User: The target is the putative ribonuclease YeeF from Gammaproteobacteria, possibly just one domain: MSFYCFIVSVYTYETDHLGRVVNVKGKLKLSPLGNKDRNESHRSLYRQKKYGPDVARSEDKVEQYDGGHLIATLFIGPAEKINMIPQLRRKNQNRKIDGQWYNMERDWAVLLESDPPSEVDIEINIAYEDDQETPKTLWVDSTIDGIIQPREEFEN

The starting design is a 67-residue minibinder: QLTDEERARKYIKSILKYDADYFDEDYTDEEFDEIVKNAVIHEESTGNKKTFTANGEEYSGTLYKKQ

Modelled complex:
């Protein structure tokens, strides 16, 4: 159950009573900078190594986490803490078949750049264990041109 | 209008270009076009998501088929 609802950029965020983001939804748009903004956004996310690791360390997580954006800057995701979570490094940086979060974002970018461009609407839900700030599970629902896609689930 | 295969290869091309740009990999236009031409689309998929082999590597991507 959400406690607050925020519109940040073109996306709607909901938080729980602890101020943790539990839901994000909106229609994806590409940044006007295109590939350049995508590259700078991903390098910036990769370099934001303090928030994610500090939170994960404080929660005794043994695997490596980074500060990841729920909505990438490539899609005009806001540079706000509400849009950042500790994300498991190994699943978000692999470019092949098992780099699931990366592959999902790449597919969205390709769809938005197609001719004619596809419309992509997304909804991210985040579940936590107890009062931890590191998400346990994320799941993403989406539509492409109004067609519902299979849900994608991510263990974090 | 594009055939289903031509549409799929267009998406494969876009996926491979995104990957190359993201990982700062250089391909000549000729090498890139040859990789797309020889890519193999696999039938095991659900919905619009399919796997394909390109340049000896397996990929997963949305090979969207417009209705």
């Amino acid at each position: 159950m959400s406690f607050y609802c925020f519109i940040v950029s073109v996306y709607t965020y909901e938080t729980d009573h602890l101020g943790r983001v539990v839901n994000v939804k909106g229609k994806l748009k590409l940044s006007p900078l295109g590939n350049k903004d995508r590259n700078e956004s991903h390098r910036s996310l990769y370099r934001q190594k303090k928030y994610g690791p500090d939170v994960a360390r404080s929660e005794d997580k043994v695997e490596q986490y980074d500060g990841g954006h729920l909505i990438a800057t490539l899609f005009i995701g806001p540079a706000e803490k509400i849009n950042m979570i500790p994300q498991l490094r190994r699943k978000n940086q692999n470019r092949k078949i098992d780099g699931q979060w990366y592959n999902m974002e790449r597919d969205w970018a390709v769809l938005l750049e197609s001719d004619p461009p596809s419309e992509v609407d997304i909804e991210i839900n985040i579940a936590y264990e107890d009062d931890q700030e590191t998400p346990k599970t994320l799941w993403v629902d989406s539509t492409i041109d109004g067609i519902i896609q299979p849900r994608e689930e991510f263990e974090n | 209008q594009l055939t289903d295969e031509e549409r799929a290869r267009k998406y494969i091309k876009s996926i491979l270009k995104y990957d190359a740009d993201y990982f700062d990999e250089d391909y000549t236009d000729e090498e890139f076009d040859e990789i797309v031409k020889n890519a193999v689309i696999h039938e095991e998929s659900t919905g619009n998501k399919k796997t394909f082999t390109a340049n000896g590597e397996e990929y997963s991507g949305t090979l969207y088929k417009k209705q």

Where do they meet?

Reply: The binder's first helix lies against the target's helical residues Y102, R106, A109, V110 and L111, and reaches loop residue R95. Its second and third strands meet target K96, D107, D145 and E152, among others. All structures and binding outcomes here are computer predictions, not measurements.

User: The first round changes the binder by F23->I + E25->F + K49->I + E57->N. F23 rests on target R95 and Y102, E25 pairs with R95, K49 with D107 and E152, and E57 touches K96. What happens?

Reply: Predicted affinity is much lower, with no reliable pose. Losing the salt bridges of E25 and K49 may contribute, but no substitution is isolated. The start remains the working design.

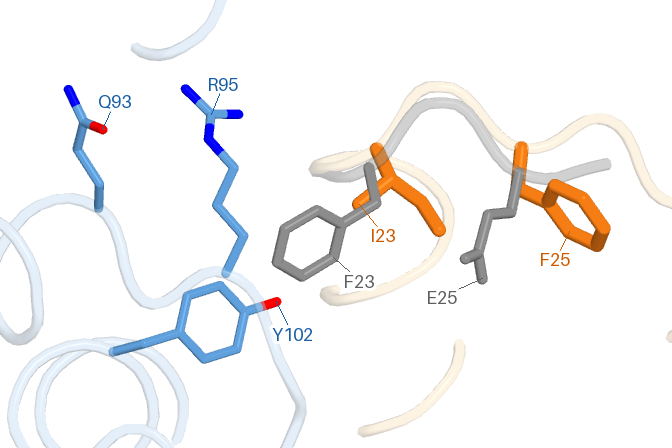
F23->I and E25->F near target Q93, R95 and Y102, with old side chains gray, new ones orange and target residues blue. Only one of the repeated predictions is pictured each time, with dashes for its possible hydrogen bonds; the description keeps to bonds found in a majority of the models.

User: What about D24->E, at a loop position with no lasting target contact?

Reply: Predicted affinity is essentially unchanged, so D24 stays. The longer acid finds no partner either, and binder Y59 loses its contact with target K96 at no apparent cost.

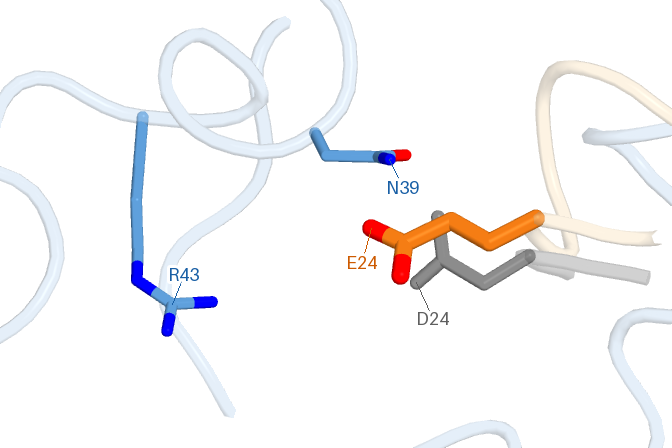
D24->E with target N39 and R43.

User: And E58->L? This third-strand glutamate only grazes target K96.

Reply: It makes little predicted difference and is not kept. Leucine also just brushes K96, suggesting a peripheral position. Elsewhere, binder K66 gains a hydrogen bond to the backbone of target P116.

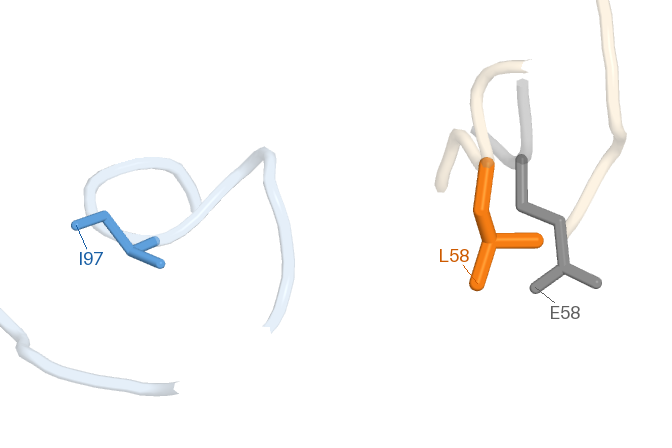
E58->L beside target I97.

User: Next is K49->E, replacing the lysine that bridges target D107 and E152.

Reply: This is expected to hurt, and no dependable pose emerges. Reversing the charge probably turns attraction to two acids into repulsion. K49 stays.

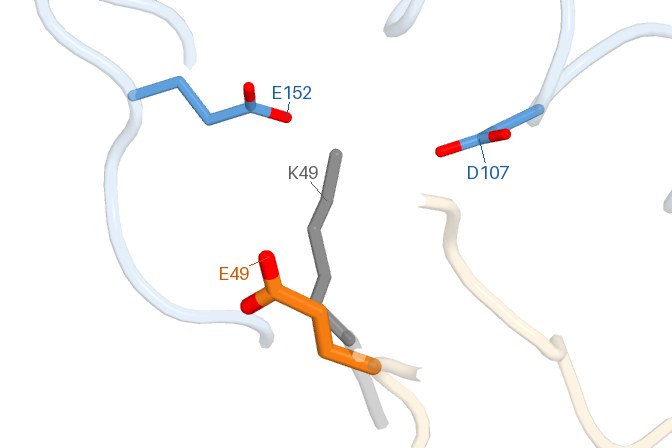
K49->E near target D107 and E152, overlaid on the earlier pose.

User: Binder Y18 sits against target L74, Y102, R106 and A109. What does Y18->A do?

Reply: Predicted affinity is lower, and the binder's placement becomes uncertain. A methyl group presumably cannot cover the surface that the ring spans.

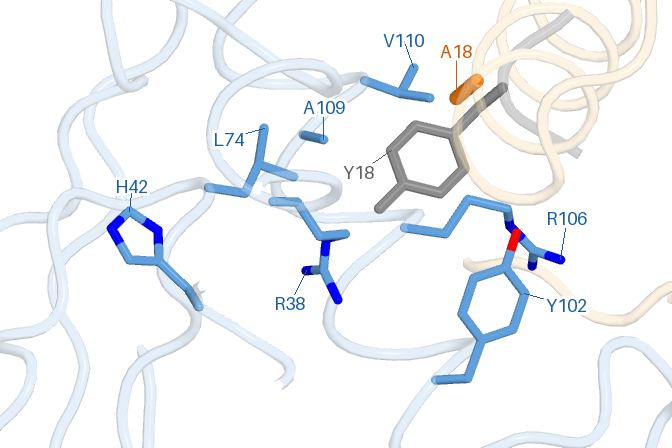
Y18->A among target R38, L74, Y102, R106, A109 and V110.

User: How does Y18->L fare against those same neighbors?

Reply: Leucine is also expected to hurt, again without a trustworthy pose. Together, the two variants suggest that hydrophobicity alone is insufficient, and that tyrosine's reach, flat ring or hydroxyl matters. Y18 stays.

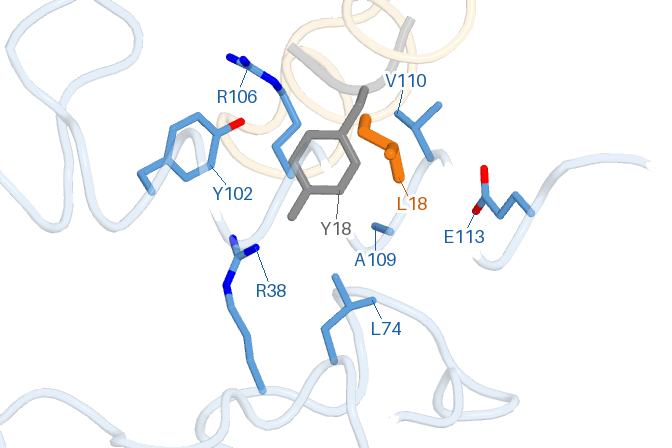
Y18->L among target L74, Y102, R106, A109 and V110.

User: What about Y64->R? This third-strand tyrosine leans on target L111, I144 and D145, and hydrogen-bonds to D145.

Reply: Predicted affinity drops, and the complex is poorly defined. Arginine could in principle pair with D145, but likely suits the nonpolar L111 and I144 less than a ring does. Y64 is retained.

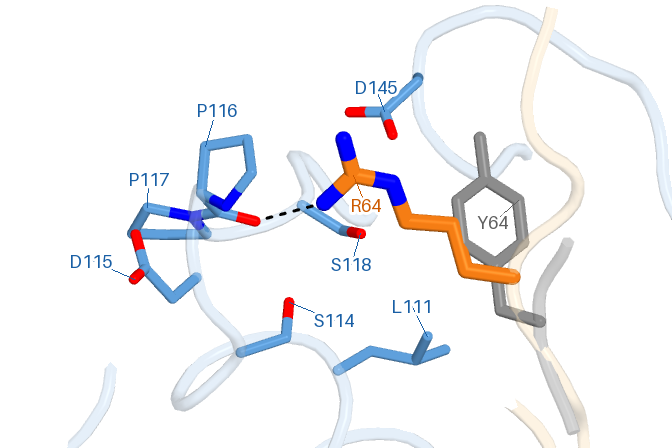
Y64->R near target L111, S114, P116 and D145.

User: Now S14->T + F23->L + E44->K + E58->T. S14 touches target V110, F23 contacts R95 and Y102, E44 has no regular partner, and E58 skims K96.

Reply: The set is expected to hurt and is dropped. No clear pose results. Positions 14 and 23 are plausible causes because they contact the target directly, though their effects cannot be separated.

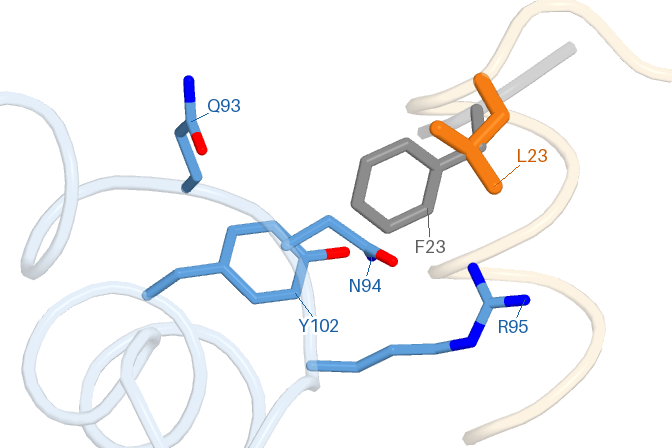
F23->L near target Q93, N94, R95 and Y102.

User: And D21->N + F23->Q + E25->Q + E58->D? D21 lightly touches target N35 and R38, F23 and E25 both engage R95, F23 also meets Y102, and E58 grazes K96.

Reply: Predicted affinity is lower, with no settled binding mode. Removing both a ring and a negative charge beside R95 could explain it. The working design is still the start.

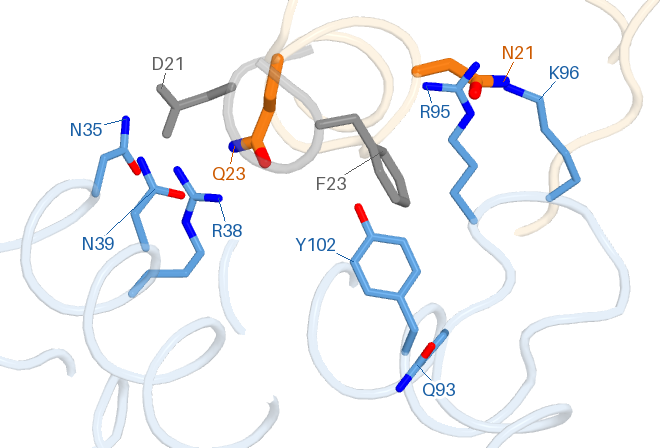
F23->Q and D21->N near target N35, R38, R95 and Y102, overlaid on the earlier pose.

User: What does S14->V do, where the helix meets target V110?

Reply: Predicted affinity falls sharply, and no pose is reliable. Although valine seems a natural partner for V110, its branched side chain may crowd a tight gap, and it suits helices poorly. Losing the hydroxyl could also matter. S14 stays.

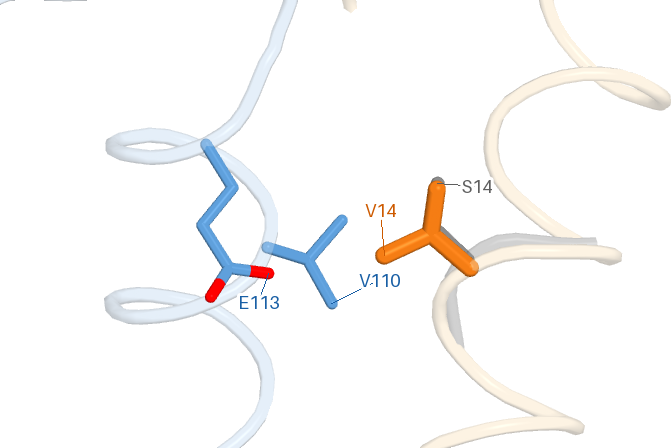
S14->V near target V110 and E113, overlaid on the earlier pose.

User: Next comes Y22->H + N48->L + K66->N + Q67->Y. Y22 rests on target Y102, N48 brushes Q149, K66 brushes P116, and Q67 has no stable contact.

Reply: Predicted affinity is higher, and this becomes the working design. H22 keeps a ring against Y102, L48 still grazes Q149, and N66 and Y67 have no consistent partners. Binder Y59 loses its contact with K96. These contacts do not explain the gain.

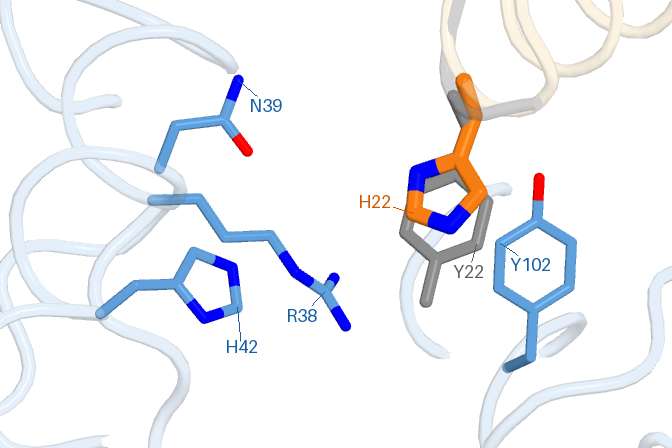
Y22->H near target R38, N39, H42 and Y102.

User: From there, what about E43->D + G47->D + L48->H + N66->K? G47 and L48 barely reach target P150 and Q149 respectively, while E43 and N66 lack partners.

Reply: The combination is expected to hurt and is set aside. H48 now contacts P150, and K66 gains a hydrogen bond to target S118 and a salt bridge with D145. Neither new aspartate engages the target, and binder D19 stops packing against Y102. The cause is unclear, but added contacts evidently do not guarantee a better prediction.

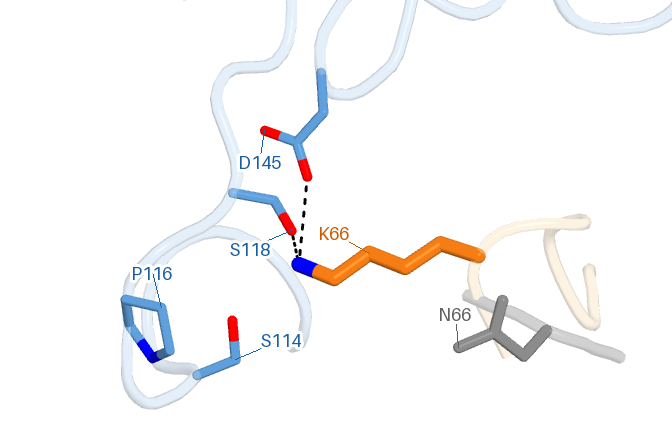
N66->K near target S114, P116, S118 and D145, with the old binder laid onto the new pose.

User: Now D19->S + E25->D + E58->D + Y59->A. D19 contacts target R95, hydrogen-bonds to Y102 and pairs with R106. E25 pairs with R95, E58 lies on I97, and Y59 skims R95 and I97.

Reply: Predicted affinity is far lower, without a credible pose, so none is kept. Serine cannot reproduce D19's salt bridge, and a shorter acid at 25 may miss R95, though the four effects are entangled.

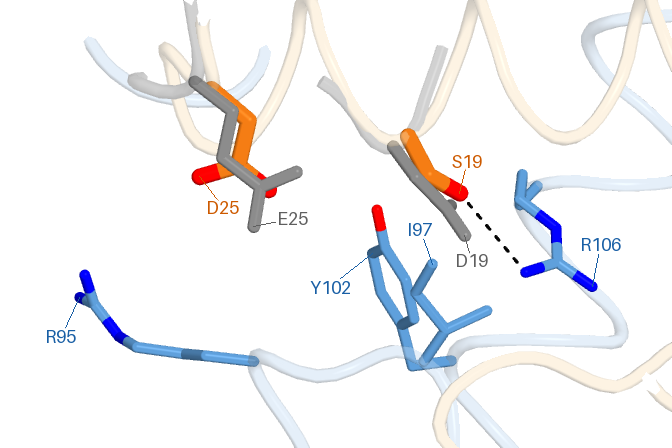
D19->S and E25->D near target R95, I97, Y102 and R106.

User: What about H22->N alone, replacing the ring against target Y102?

Reply: Predicted affinity is lower, so H22 stays. Asparagine hydrogen-bonds to target R38 and Y102, while binder Y67 gains contact with V110 and T62 stops packing against D107. Since tyrosine and histidine both pack on Y102, ring contact may be worth more here than those hydrogen bonds.

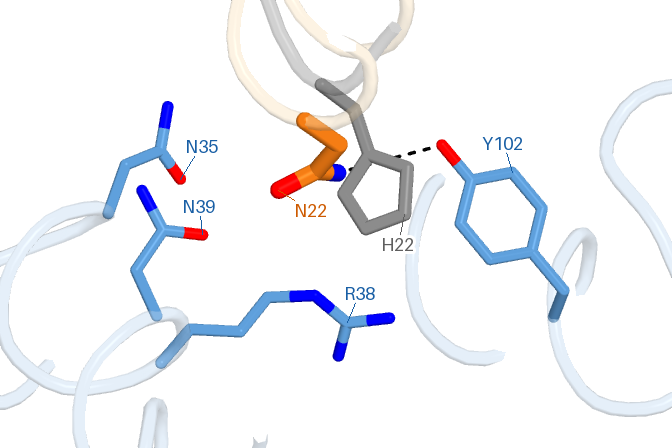
H22->N near target N35, R38, N39 and Y102.

User: And D21->E + Y59->A + G61->D + K65->H? D21 hydrogen-bonds to target N35, Y59 grazes R95 and I97, and G61 grazes R106 and D107. K65 hydrogen-bonds to S114, S118 and the P116 backbone.

Reply: This is expected to hurt badly, and the pose is unresolved. An acid at 61 could crowd the interface and repel D107, and histidine may not reach K65's partners. Neither idea is tested alone, and the working design stands.

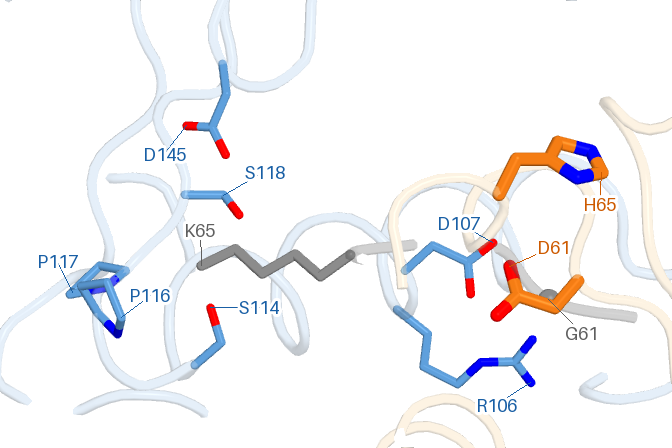
K65->H and G61->D near target R106, D107, S114, P116 and S118, overlaid on the earlier pose.

User: Next is Y11->F + E44->G + K50->Y + L63->Y. Y11 lies on target V110 and L111, and the other three make no persistent contact.

Reply: These are expected to help, and all four enter the working design. The pose shifts: F11 meets D107 and V110, Y50 brushes R106, and G44 and Y63 remain without partners. Binder Y59 packs against target R95 and K96, and T46 against P150. K49 loses its bridge to E152, while S60 and T62 lose backbone hydrogen bonds to R106 and D107. The gain may reflect this overall reseating, and no single substitution can be credited.

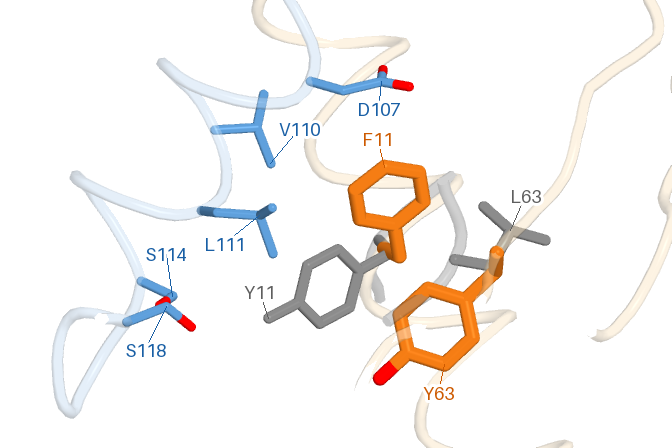
Y11->F and L63->Y near target D107, V110, L111, S114 and S118.

User: What does G47->S do? That second-strand glycine now has no steady partner.

Reply: Predicted affinity rises, and S47 joins the working design. Serine has no lasting contact either, and binder T46, E57 and Y64 lose interactions with target P150, K96 and E152 respectively. The contacts offer no explanation, though serine might steady the strand, being less flexible than glycine.

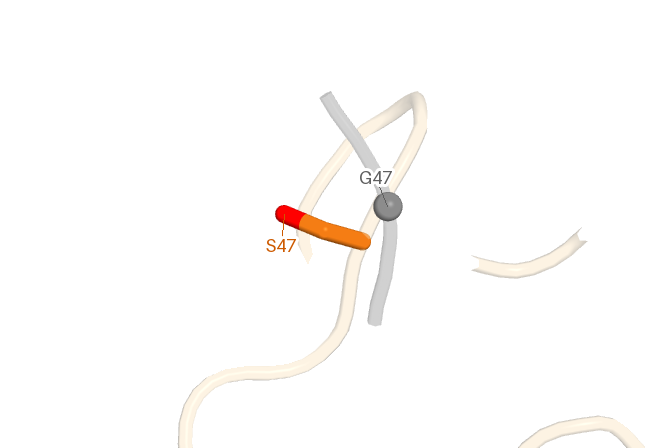
G47->S, with no target residue close enough to show.

User: And S14->T + H22->D + F23->E + E25->D? S14 touches target V110, H22 meets R38 and Y102, F23 rests on R95 and Y102, and E25 pairs with R95.

Reply: Predicted affinity is much lower, with no convincing pose, and the set is discarded. Acids might seem suited to nearby arginines, but these remove both rings from Y102 and cluster negative charge. Branching at 14 may also contribute.

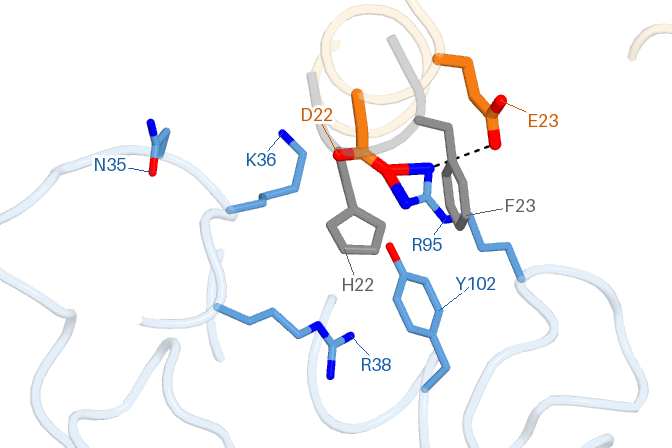
H22->D and F23->E near target N35, K36, R38, R95 and Y102.

User: Which design comes out best overall?

Reply: The working design after G47->S, with far higher predicted affinity than the start and a confidently modelled interface. It carries Y11->F + Y22->H + E44->G + G47->S + N48->L + K50->Y + L63->Y + K66->N + Q67->Y.

Its sequence is: QLTDEERARKFIKSILKYDADHFDEDYTDEEFDEIVKNAVIHEGSTSLKYTFTANGEEYSGTYYKNY

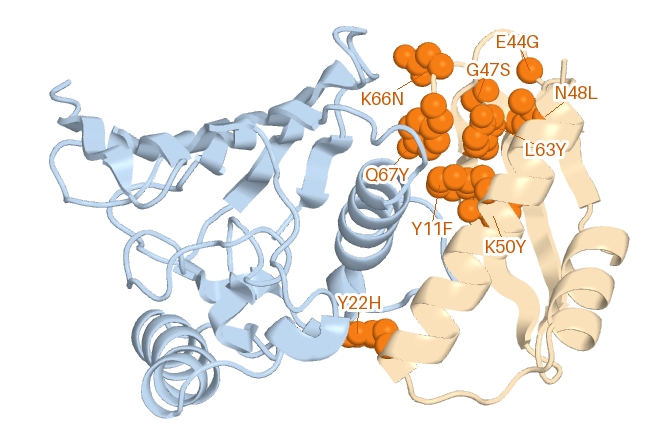
The final complex, with the target pale blue, the binder pale orange and side chains that differ from the start as orange spheres.

User: What does this target want from a binder?

Reply: The predictions favor a helix that fits closely against the target's Y102 to L111 stretch. Single substitutions support a small serine at binder 14 beside V110, a ring at 22 against Y102, and tyrosine at 18, which finally packs on R106, A109 and V110 and hydrogen-bonds to N35 and R38. F11 and I15 extend the packing. F23 on R95 and Y102, D19 pairing with R95 and R106, and E25 pairing with R95 also look valuable, though they change only in groups.

Along the strands, the predictions favor complementary charges and backbone pairing. In the final model, binder K49 pairs with target D98 and E57 with K96, while S60 makes backbone hydrogen bonds to K96 and D98. Binder Y64 covers target P150, and Y67 covers L111 and I144. Serine is preferred over glycine at 47, despite making no steady contact.

The predictions argue against valine at 14, alanine or leucine at 18, an acid at 49, arginine at 64, and trading the rings beside target Y102 for small polar or acidic side chains.